How do you get a grip on a surface where greasy aromatic rings sit right beside charged side chains and exposed backbone? The rings call for nonpolar cover, while any polar group buried along with them needs a partner to replace water. That was the problem posed by our target, a YokE-like PH domain-containing protein from a Lachnospiraceae bacterium.

Target: MEKFVDTLFAGGYCDRRGGAVCATIVSLPNWESKLGIVLLCVKNEYLNFYEIDFKSNIGKKVAGVEIAKAENFVFKANFFVQLLSFDYEGKHYEFTNFGNHKALKQVFAEERDKQ

Starting antibody Fv: VH: QVQLPESGPRLVKPSETLSLTCSVSGESISSGDQLFTWIRQHPGKGLEWIGNIYSSGTTYYSPSLKTRLTISIDTSKNQFYLRLNSATAADTAVYYCARVGKEEDEETGSPTPDNVWGQGTTVTVSS VL: DIVMTQSPLSLPVTPGEPASISCRSSQSFESGGEVPTVDWYLQKPGQSPQLLIYLTDKRFSGVPDRFSGSGSGTYFTLKISRVEAEDVGVYYCMQEYDGTATFGQGTKVEIK

Backbone model:
Amino acid sequence: MEKFVDTLFAGGYCDRRGGAVCATIVSLPNWESKLGIVLLCVKNEYLNFYEIDFKSNIGKKVAGVEIAKAENFVFKANFFVQLLSFDYEGKHYEFTNFGNHKALKQVFAEERDKQ
Amino acid sequence: QVQLPESGPRLVKPSETLSLTCSVSGESISSGDQLFTWIRQHPGKGLEWIGNIYSSGTTYYSPSLKTRLTISIDTSKNQFYLRLNSATAADTAVYYCARVGKEEDEETGSPTPDNVWGQGTTVTVSS
Amino acid sequence: DIVMTQSPLSLPVTPGEPASISCRSSQSFESGGEVPTVDWYLQKPGQSPQLLIYLTDKRFSGVPDRFSGSGSGTYFTLKISRVEAEDVGVYYCMQEYDGTATFGQGTKVEIK
Repeated sequence: MEKFVDTLFAGGYCDRRGGAVCATIVSLPNWESKLGIVLLCVKNEYLNFYEIDFKSNIGKKVAGVEIAKAENFVFKANFFVQLLSFDYEGKHYEFTNFGNHKALKQVFAEERDKQ
Repeated sequence: QVQLPESGPRLVKPSETLSLTCSVSGESISSGDQLFTWIRQHPGKGLEWIGNIYSSGTTYYSPSLKTRLTISIDTSKNQFYLRLNSATAADTAVYYCARVGKEEDEETGSPTPDNVWGQGTTVTVSS
Repeated sequence: DIVMTQSPLSLPVTPGEPASISCRSSQSFESGGEVPTVDWYLQKPGQSPQLLIYLTDKRFSGVPDRFSGSGSGTYFTLKISRVEAEDVGVYYCMQEYDGTATFGQGTKVEIK
């Protein structure tokens, strides 16, 4: 887990250590995952989405969301489960069941302060 | 089928330690990250959260019980435990253990909520 | 300390009618884009508690769609669109925050 996060940061997928998570897709417009999961990365004020398999092999980039243009940010968490949702270009994005969310939480704090 | 029976003495004398065991069967408690909880219910009252433990051993405790409370896990026995020191009559309750979260896939770490409860065990603190 | 206050404490219902239970937290802790949530539990007579709703509005697997949750800030609601006899019991909201959890005092739902 920690090594995978370090690999993502060293590989340039995210701006900050811990700025990437594997999440379960509830809604990801314009792409249908076979496995129902996606790698979500924060880089250069974007949320970038990559194919990922259950062995943590990273595939192609399947979507990009400019954070400043995303609306209705909601981050929810309890002891074990987290959920992220937002709207982008008129479509709903929603993801849940992800860990290592510290960098994502910081990004959403910054976006909520702008809205 | 995962089951979480609670066990331990049903009568505890005041000032003694209340000790309970939650035995997990049907699945390993070290198969990915899992979240376990202790909850109690006083006679005629509602639910009270006692504390949580992850399969890693990380714990969180109710502030009102924290100074007397220890929750622990033994993965080799597939069990987790509740110890409440210096018991008083106010600790008389039905005690429940539960698994409230687990990872569905060990490799990706996809946490989901869970809802597996023990049957509850009544502990009476009395002379 | 966060206090979770449920209303009503007793809710007699007729089967087939809707029911609504509210839960209010004594403080809001919205920060950094994270919003407060509640989970809802049902304890049927003589049974252990069971999870109905998590993260305010997500139904746990196998929970009938007549149950729905909503709310934000300090005010949360559980609704049953058409109450069935098997829905009797005590409903609890629970909020997790800052490494701790707190239950509401419970709402007893019973048939008139």

The structures and binding effects here were a model's presumably reasonable guesses, and none was measured. I'll mark the antibody's heavy and light chains H: and L:, each numbered sequentially, and leave target residues unprefixed.

At the outset, the target's loop residues F79 and F80 lay against H:L35 and its neighbours. The light chain followed F75 through N78 and formed salt bridges with K76, E94, K105 and R112. A script chose the edits, and each variant was compared with the parent sequence, the best design up to that point.

The variant with H:D33->I and H:S110->L was predicted to preserve affinity. Both original residues only grazed the target, whereas the isoleucine rested on F98 and the leucine on T24. But the pose shifted, and H:Y54 and H:P111 left F80, so gains and losses may have cancelled.

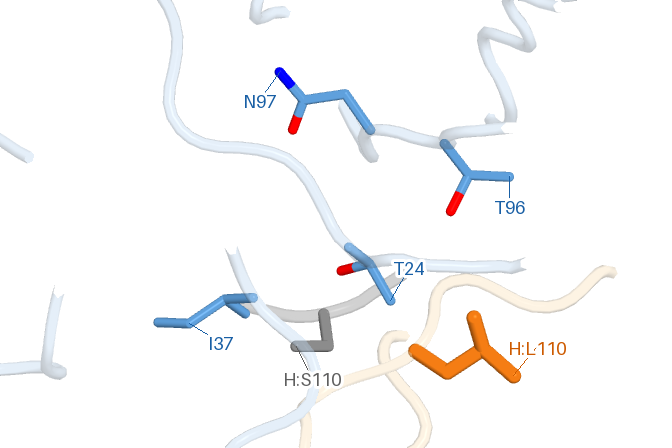
H:S110->L near T24, I37 and N97, with the old side chain gray, the new one orange and the target blue. Throughout, dashed lines are the polar contacts of just the one model drawn; the text follows the consensus of the predictions, so the two can differ.

L:G32->R with L:L55->Y greatly weakened predicted binding. The model could no longer place the antibody reliably. The glycine had been peripheral, but L:L55 had fitted against K76, A77 and N78, where a tyrosine may have been too large. Either edit could have been responsible.

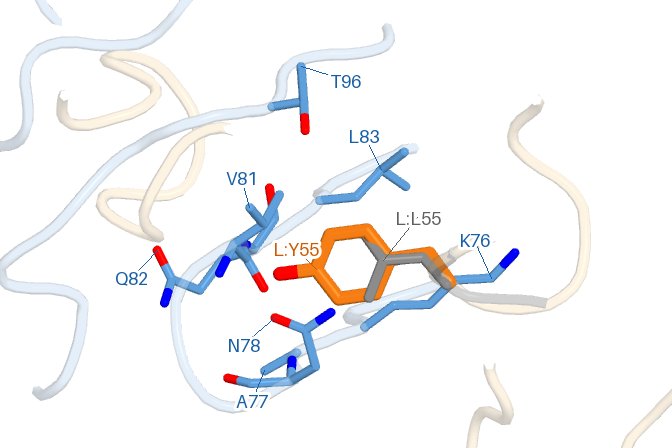
L:L55->Y near K76, A77 and N78, overlaid on the earlier pose.

After H:L35->I, L:G32->L and L:T37->W, modelled binding dropped steeply. No dependable complex emerged. H:L35 had covered F79 and F80, and L:T37 had lain against K76. A bulky indole there might have crowded the strand, although altered leucine packing or the loss of a flexible glycine could also have mattered.

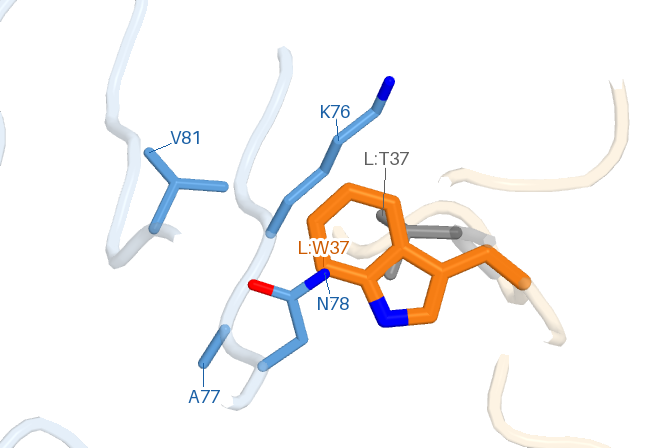
L:T37->W beside K76, A77 and N78.

For this binder, H:S30->T, H:K102->A and L:T100->V helped predicted binding. None of these positions made much contact before or after, but the pose moved. H:Y60 reached F79, H:Y54 traded F80 for N100, and H:D33 hydrogen-bonded to the target's histidine H101, while H:P111 lost its packing on F80 and N97. Removing a charge near F80 may have allowed this, though no edit was tested alone. All three were carried into the new parent sequence.

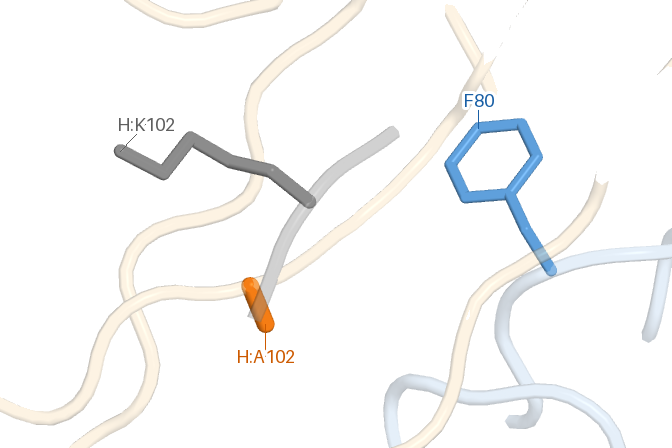
H:K102->A near F80.

Carrying H:P111->F and H:P113->L, the binder formed a stronger computed interaction than the parent sequence. Both prolines had touched F98. The phenylalanine kept that contact and made a backbone hydrogen bond to T24, while the leucine spanned F80, V81 and F98. H:A102 also settled on F98, and H:D33 gave up H101 for F80. Larger nonpolar side chains plausibly filled this hydrophobic patch better, and replacing proline freed backbone NH groups. The pair joined the parent sequence.

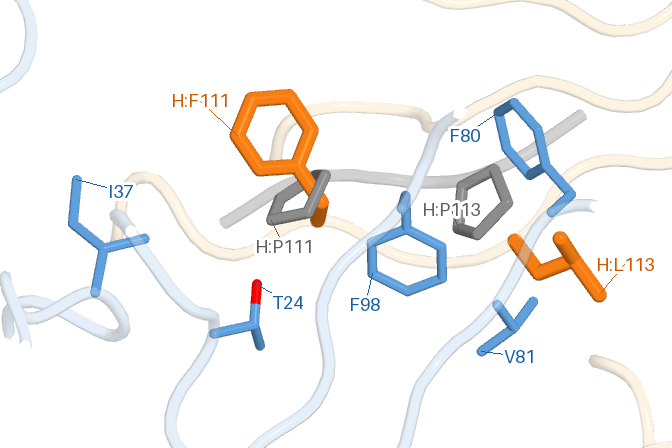
H:P111->F and H:P113->L among T24, F80, V81 and F98.

With H:V100->T and H:S110->G, expected binding was preserved. Threonine, shaped much like valine, still lay on F80. Glycine lost the serine's hydrogen bond to the G36 backbone, while H:D33 regained H101. With no net gain, the parent sequence stayed, as it did after every tie.

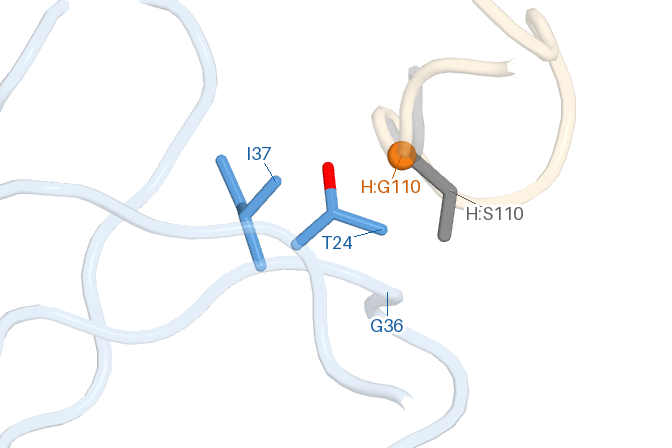
H:S110->G near T24, G36 and I37.

The variant combining H:T58->S, L:G32->Q and L:E34->M also came out as affinity-preserving in the model. The first two positions made glancing contact at most. Methionine kept the glutamate's packing on F75 without its salt bridge to K105, suggesting that this ion pair contributed little.

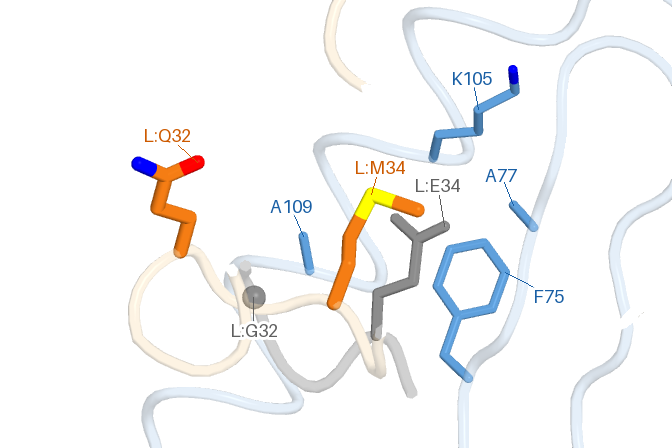
L:E34->M and L:G32->Q near F75, K105 and A109.

H:D33->I, H:Y60->E and L:Y54->T weakened predicted binding. The isoleucine kept F80 and swapped G99 for F98. Glutamate replaced an aromatic ring against F79, and threonine exchanged packing on V81 for a hydrogen bond to N78. H:L35 also lost F79, and backbone bonds to G36 and T24 disappeared. Since H:D33->I had been tolerated in an earlier setting, I suspected the lost tyrosines, but couldn't separate the effects.

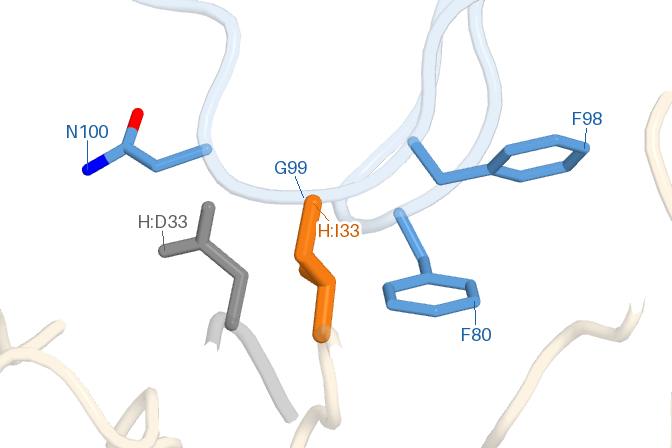
H:D33->I near F80, F98 and G99.

Per the model, H:S110->G, L:G33->E and L:E96->D moved binding neither up nor down. The serine's bond to G36 went, and the new glutamate paired with R112. The shorter aspartate still touched N78 and F79 and bonded to the F79 backbone. Adding a salt bridge at the edge brought no evident net benefit.

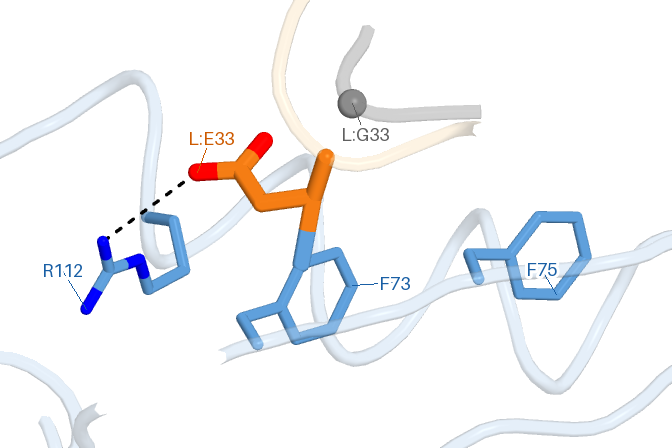
L:G33->E near F73, F75 and R112.

H:T58->I, H:E107->G and H:S110->A were together binding-neutral in the prediction. The first two positions merely brushed N100 and F54, before and after. Alanine stayed against G36 without a hydrogen bond, another sign that the serine hydroxyl was dispensable.

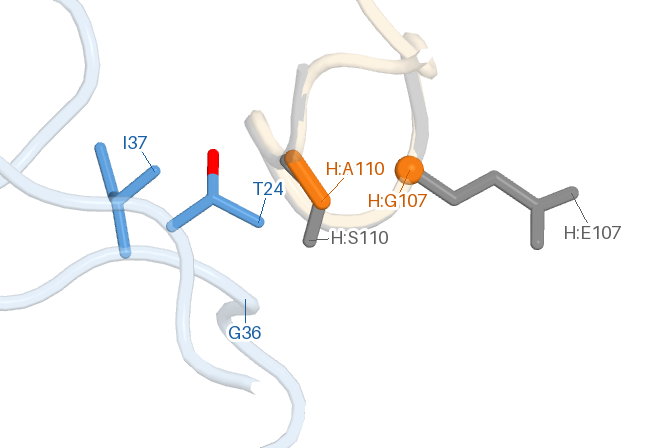
H:S110->A and H:E107->G, shown with T24, G36 and I37.

With H:E106->F and L:D57->E, the modelled interaction matched that of the parent sequence. Phenylalanine packed on F54, which the glutamate had hardly reached, and the longer acid at L:57 kept the salt bridge to K76. H:T108 lost its backbone bond to G36, perhaps offsetting the aromatic contact.

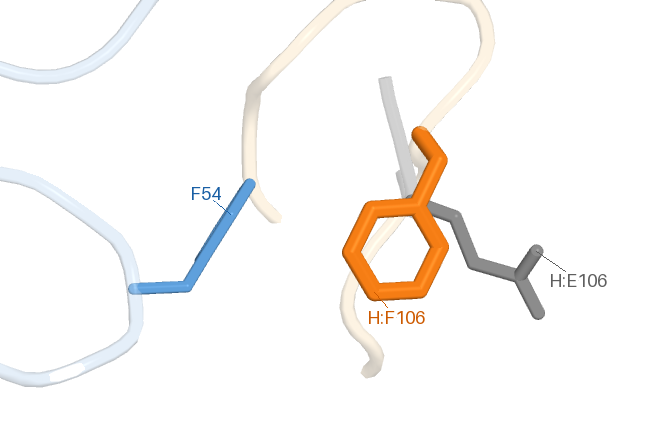
H:E106->F beside F54.

In the mutant with H:T58->A and L:G33->T, computed binding held steady. H:58 remained at the fringe of N100. Threonine went beyond the glycine's faint contact, touching F73 and pairing backbones with F75. Those additions didn't explain why nothing improved.

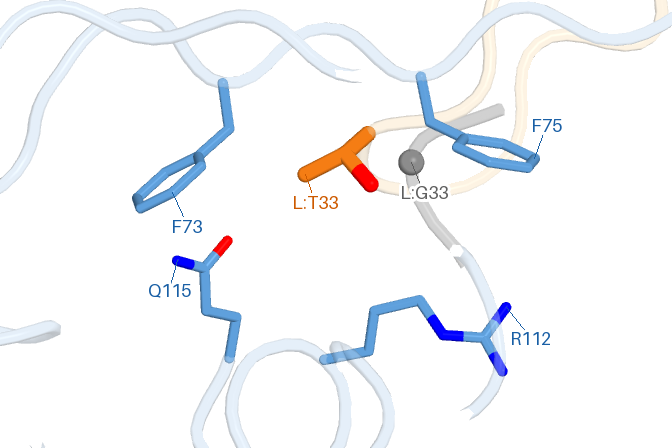
L:G33->T near F73 and F75.

The variant with H:L113->W, L:S31->A and L:D39->F was predicted to lower affinity sharply. It had no trustworthy placement. L:S31 had been marginal, but H:L113 had nestled among F80, V81 and F98, and L:D39 had hydrogen-bonded to N78. Tryptophan may have overfilled the patch, and phenylalanine's ring could not replace that bond.

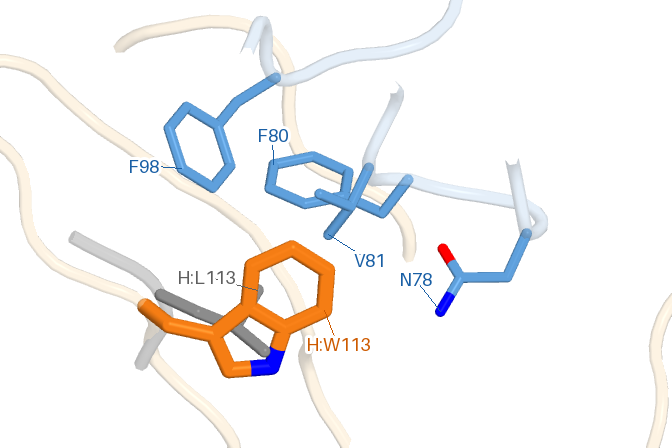
H:L113->W among F80, V81 and F98, overlaid on the earlier pose.

H:N115->E with L:S31->K had essentially no effect on predicted binding. H:115 stayed clear of the target, and the lysine lost the serine's slight touch on K105. L:E96 let go of N78 and the F79 backbone, while H:N52 picked up F79 and L:V35 picked up K76, possibly compensating.

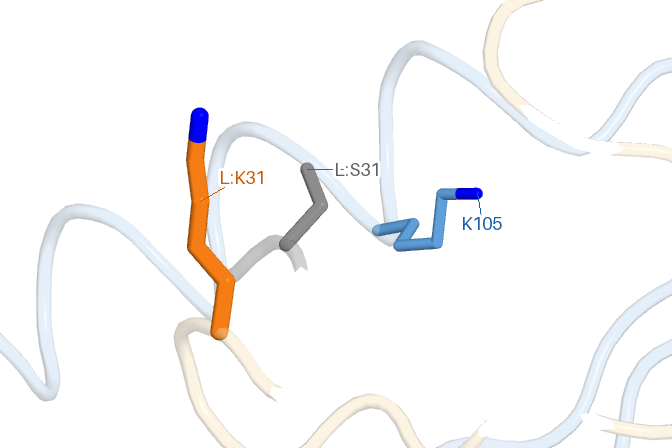
L:S31->K near K105.

After H:G101->T and L:D39->Y, modelled binding fell far below that of the parent sequence. Again the model found no convincing arrangement. Both variants with an aromatic at L:39 had now fared badly, consistent with N78 needing a compact polar partner. Still, each had other edits, and here threonine replaced a glycine close to F80.

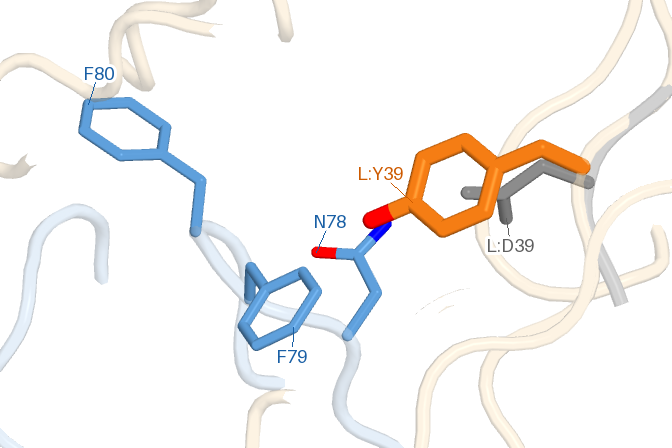
L:D39->Y near N78, F79 and F80, overlaid on the earlier pose.

For this binder, L:Y54->R and L:T100's successor edit, L:V100->E, severely hindered expected binding. The complex became too uncertain to read. The tyrosine had covered V81 and the valine had skimmed F79, so both edits put charge beside nonpolar groups, a plausible cost. Both variants that replaced L:Y54 lost ground, though neither isolated it.

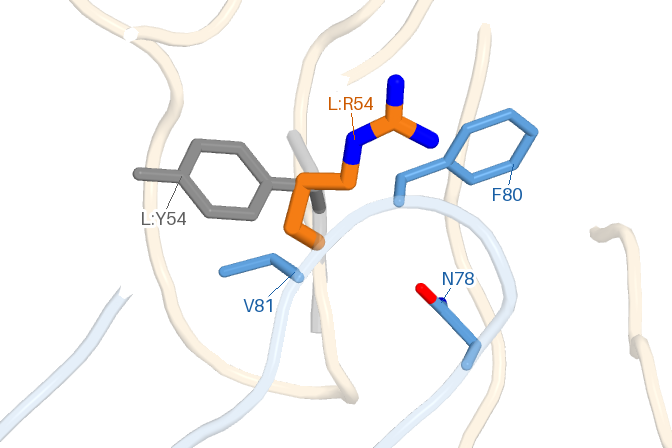
L:Y54->R near N78, F80 and V81.

The best design overall therefore carried H:S30->T, H:K102->A, L:T100->V, H:P111->F and H:P113->L. Its predicted binding was far better than at the start, with moderate confidence in the interface.

Final sequence: VH: QVQLPESGPRLVKPSETLSLTCSVSGESITSGDQLFTWIRQHPGKGLEWIGNIYSSGTTYYSPSLKTRLTISIDTSKNQFYLRLNSATAADTAVYYCARVGAEEDEETGSFTLDNVWGQGTTVTVSS VL: DIVMTQSPLSLPVTPGEPASISCRSSQSFESGGEVPTVDWYLQKPGQSPQLLIYLTDKRFSGVPDRFSGSGSGTYFTLKISRVEAEDVGVYYCMQEYDGVATFGQGTKVEIK

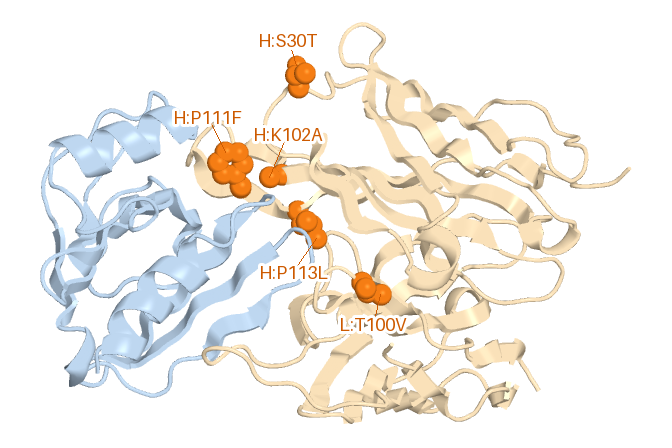
The final complex, with the target pale blue, the binder pale orange and the changed side chains as orange spheres.

So what did this target want? The predictions favored nonpolar cover for F79, F80, V81 and F98: phenylalanine at H:111, leucine at H:113 and a small alanine at H:102, alongside the retained H:L35, H:W49, H:Y54, H:Y60 and L:Y54. Along K76 through N78, they favored keeping the compact L:T37 and L:L55, with aspartate at L:39 for N78. Either acid served at L:57 opposite K76, and at L:96 by the F79 backbone.

Extra contacts around the rim earned little in the model, and H:58 and H:110 tolerated several side chains. Bearing in mind that edits always came in groups, the predictions argued against large aromatics at L:37, L:39 and L:55, tryptophan at H:113, and new charges beside F79 and V81.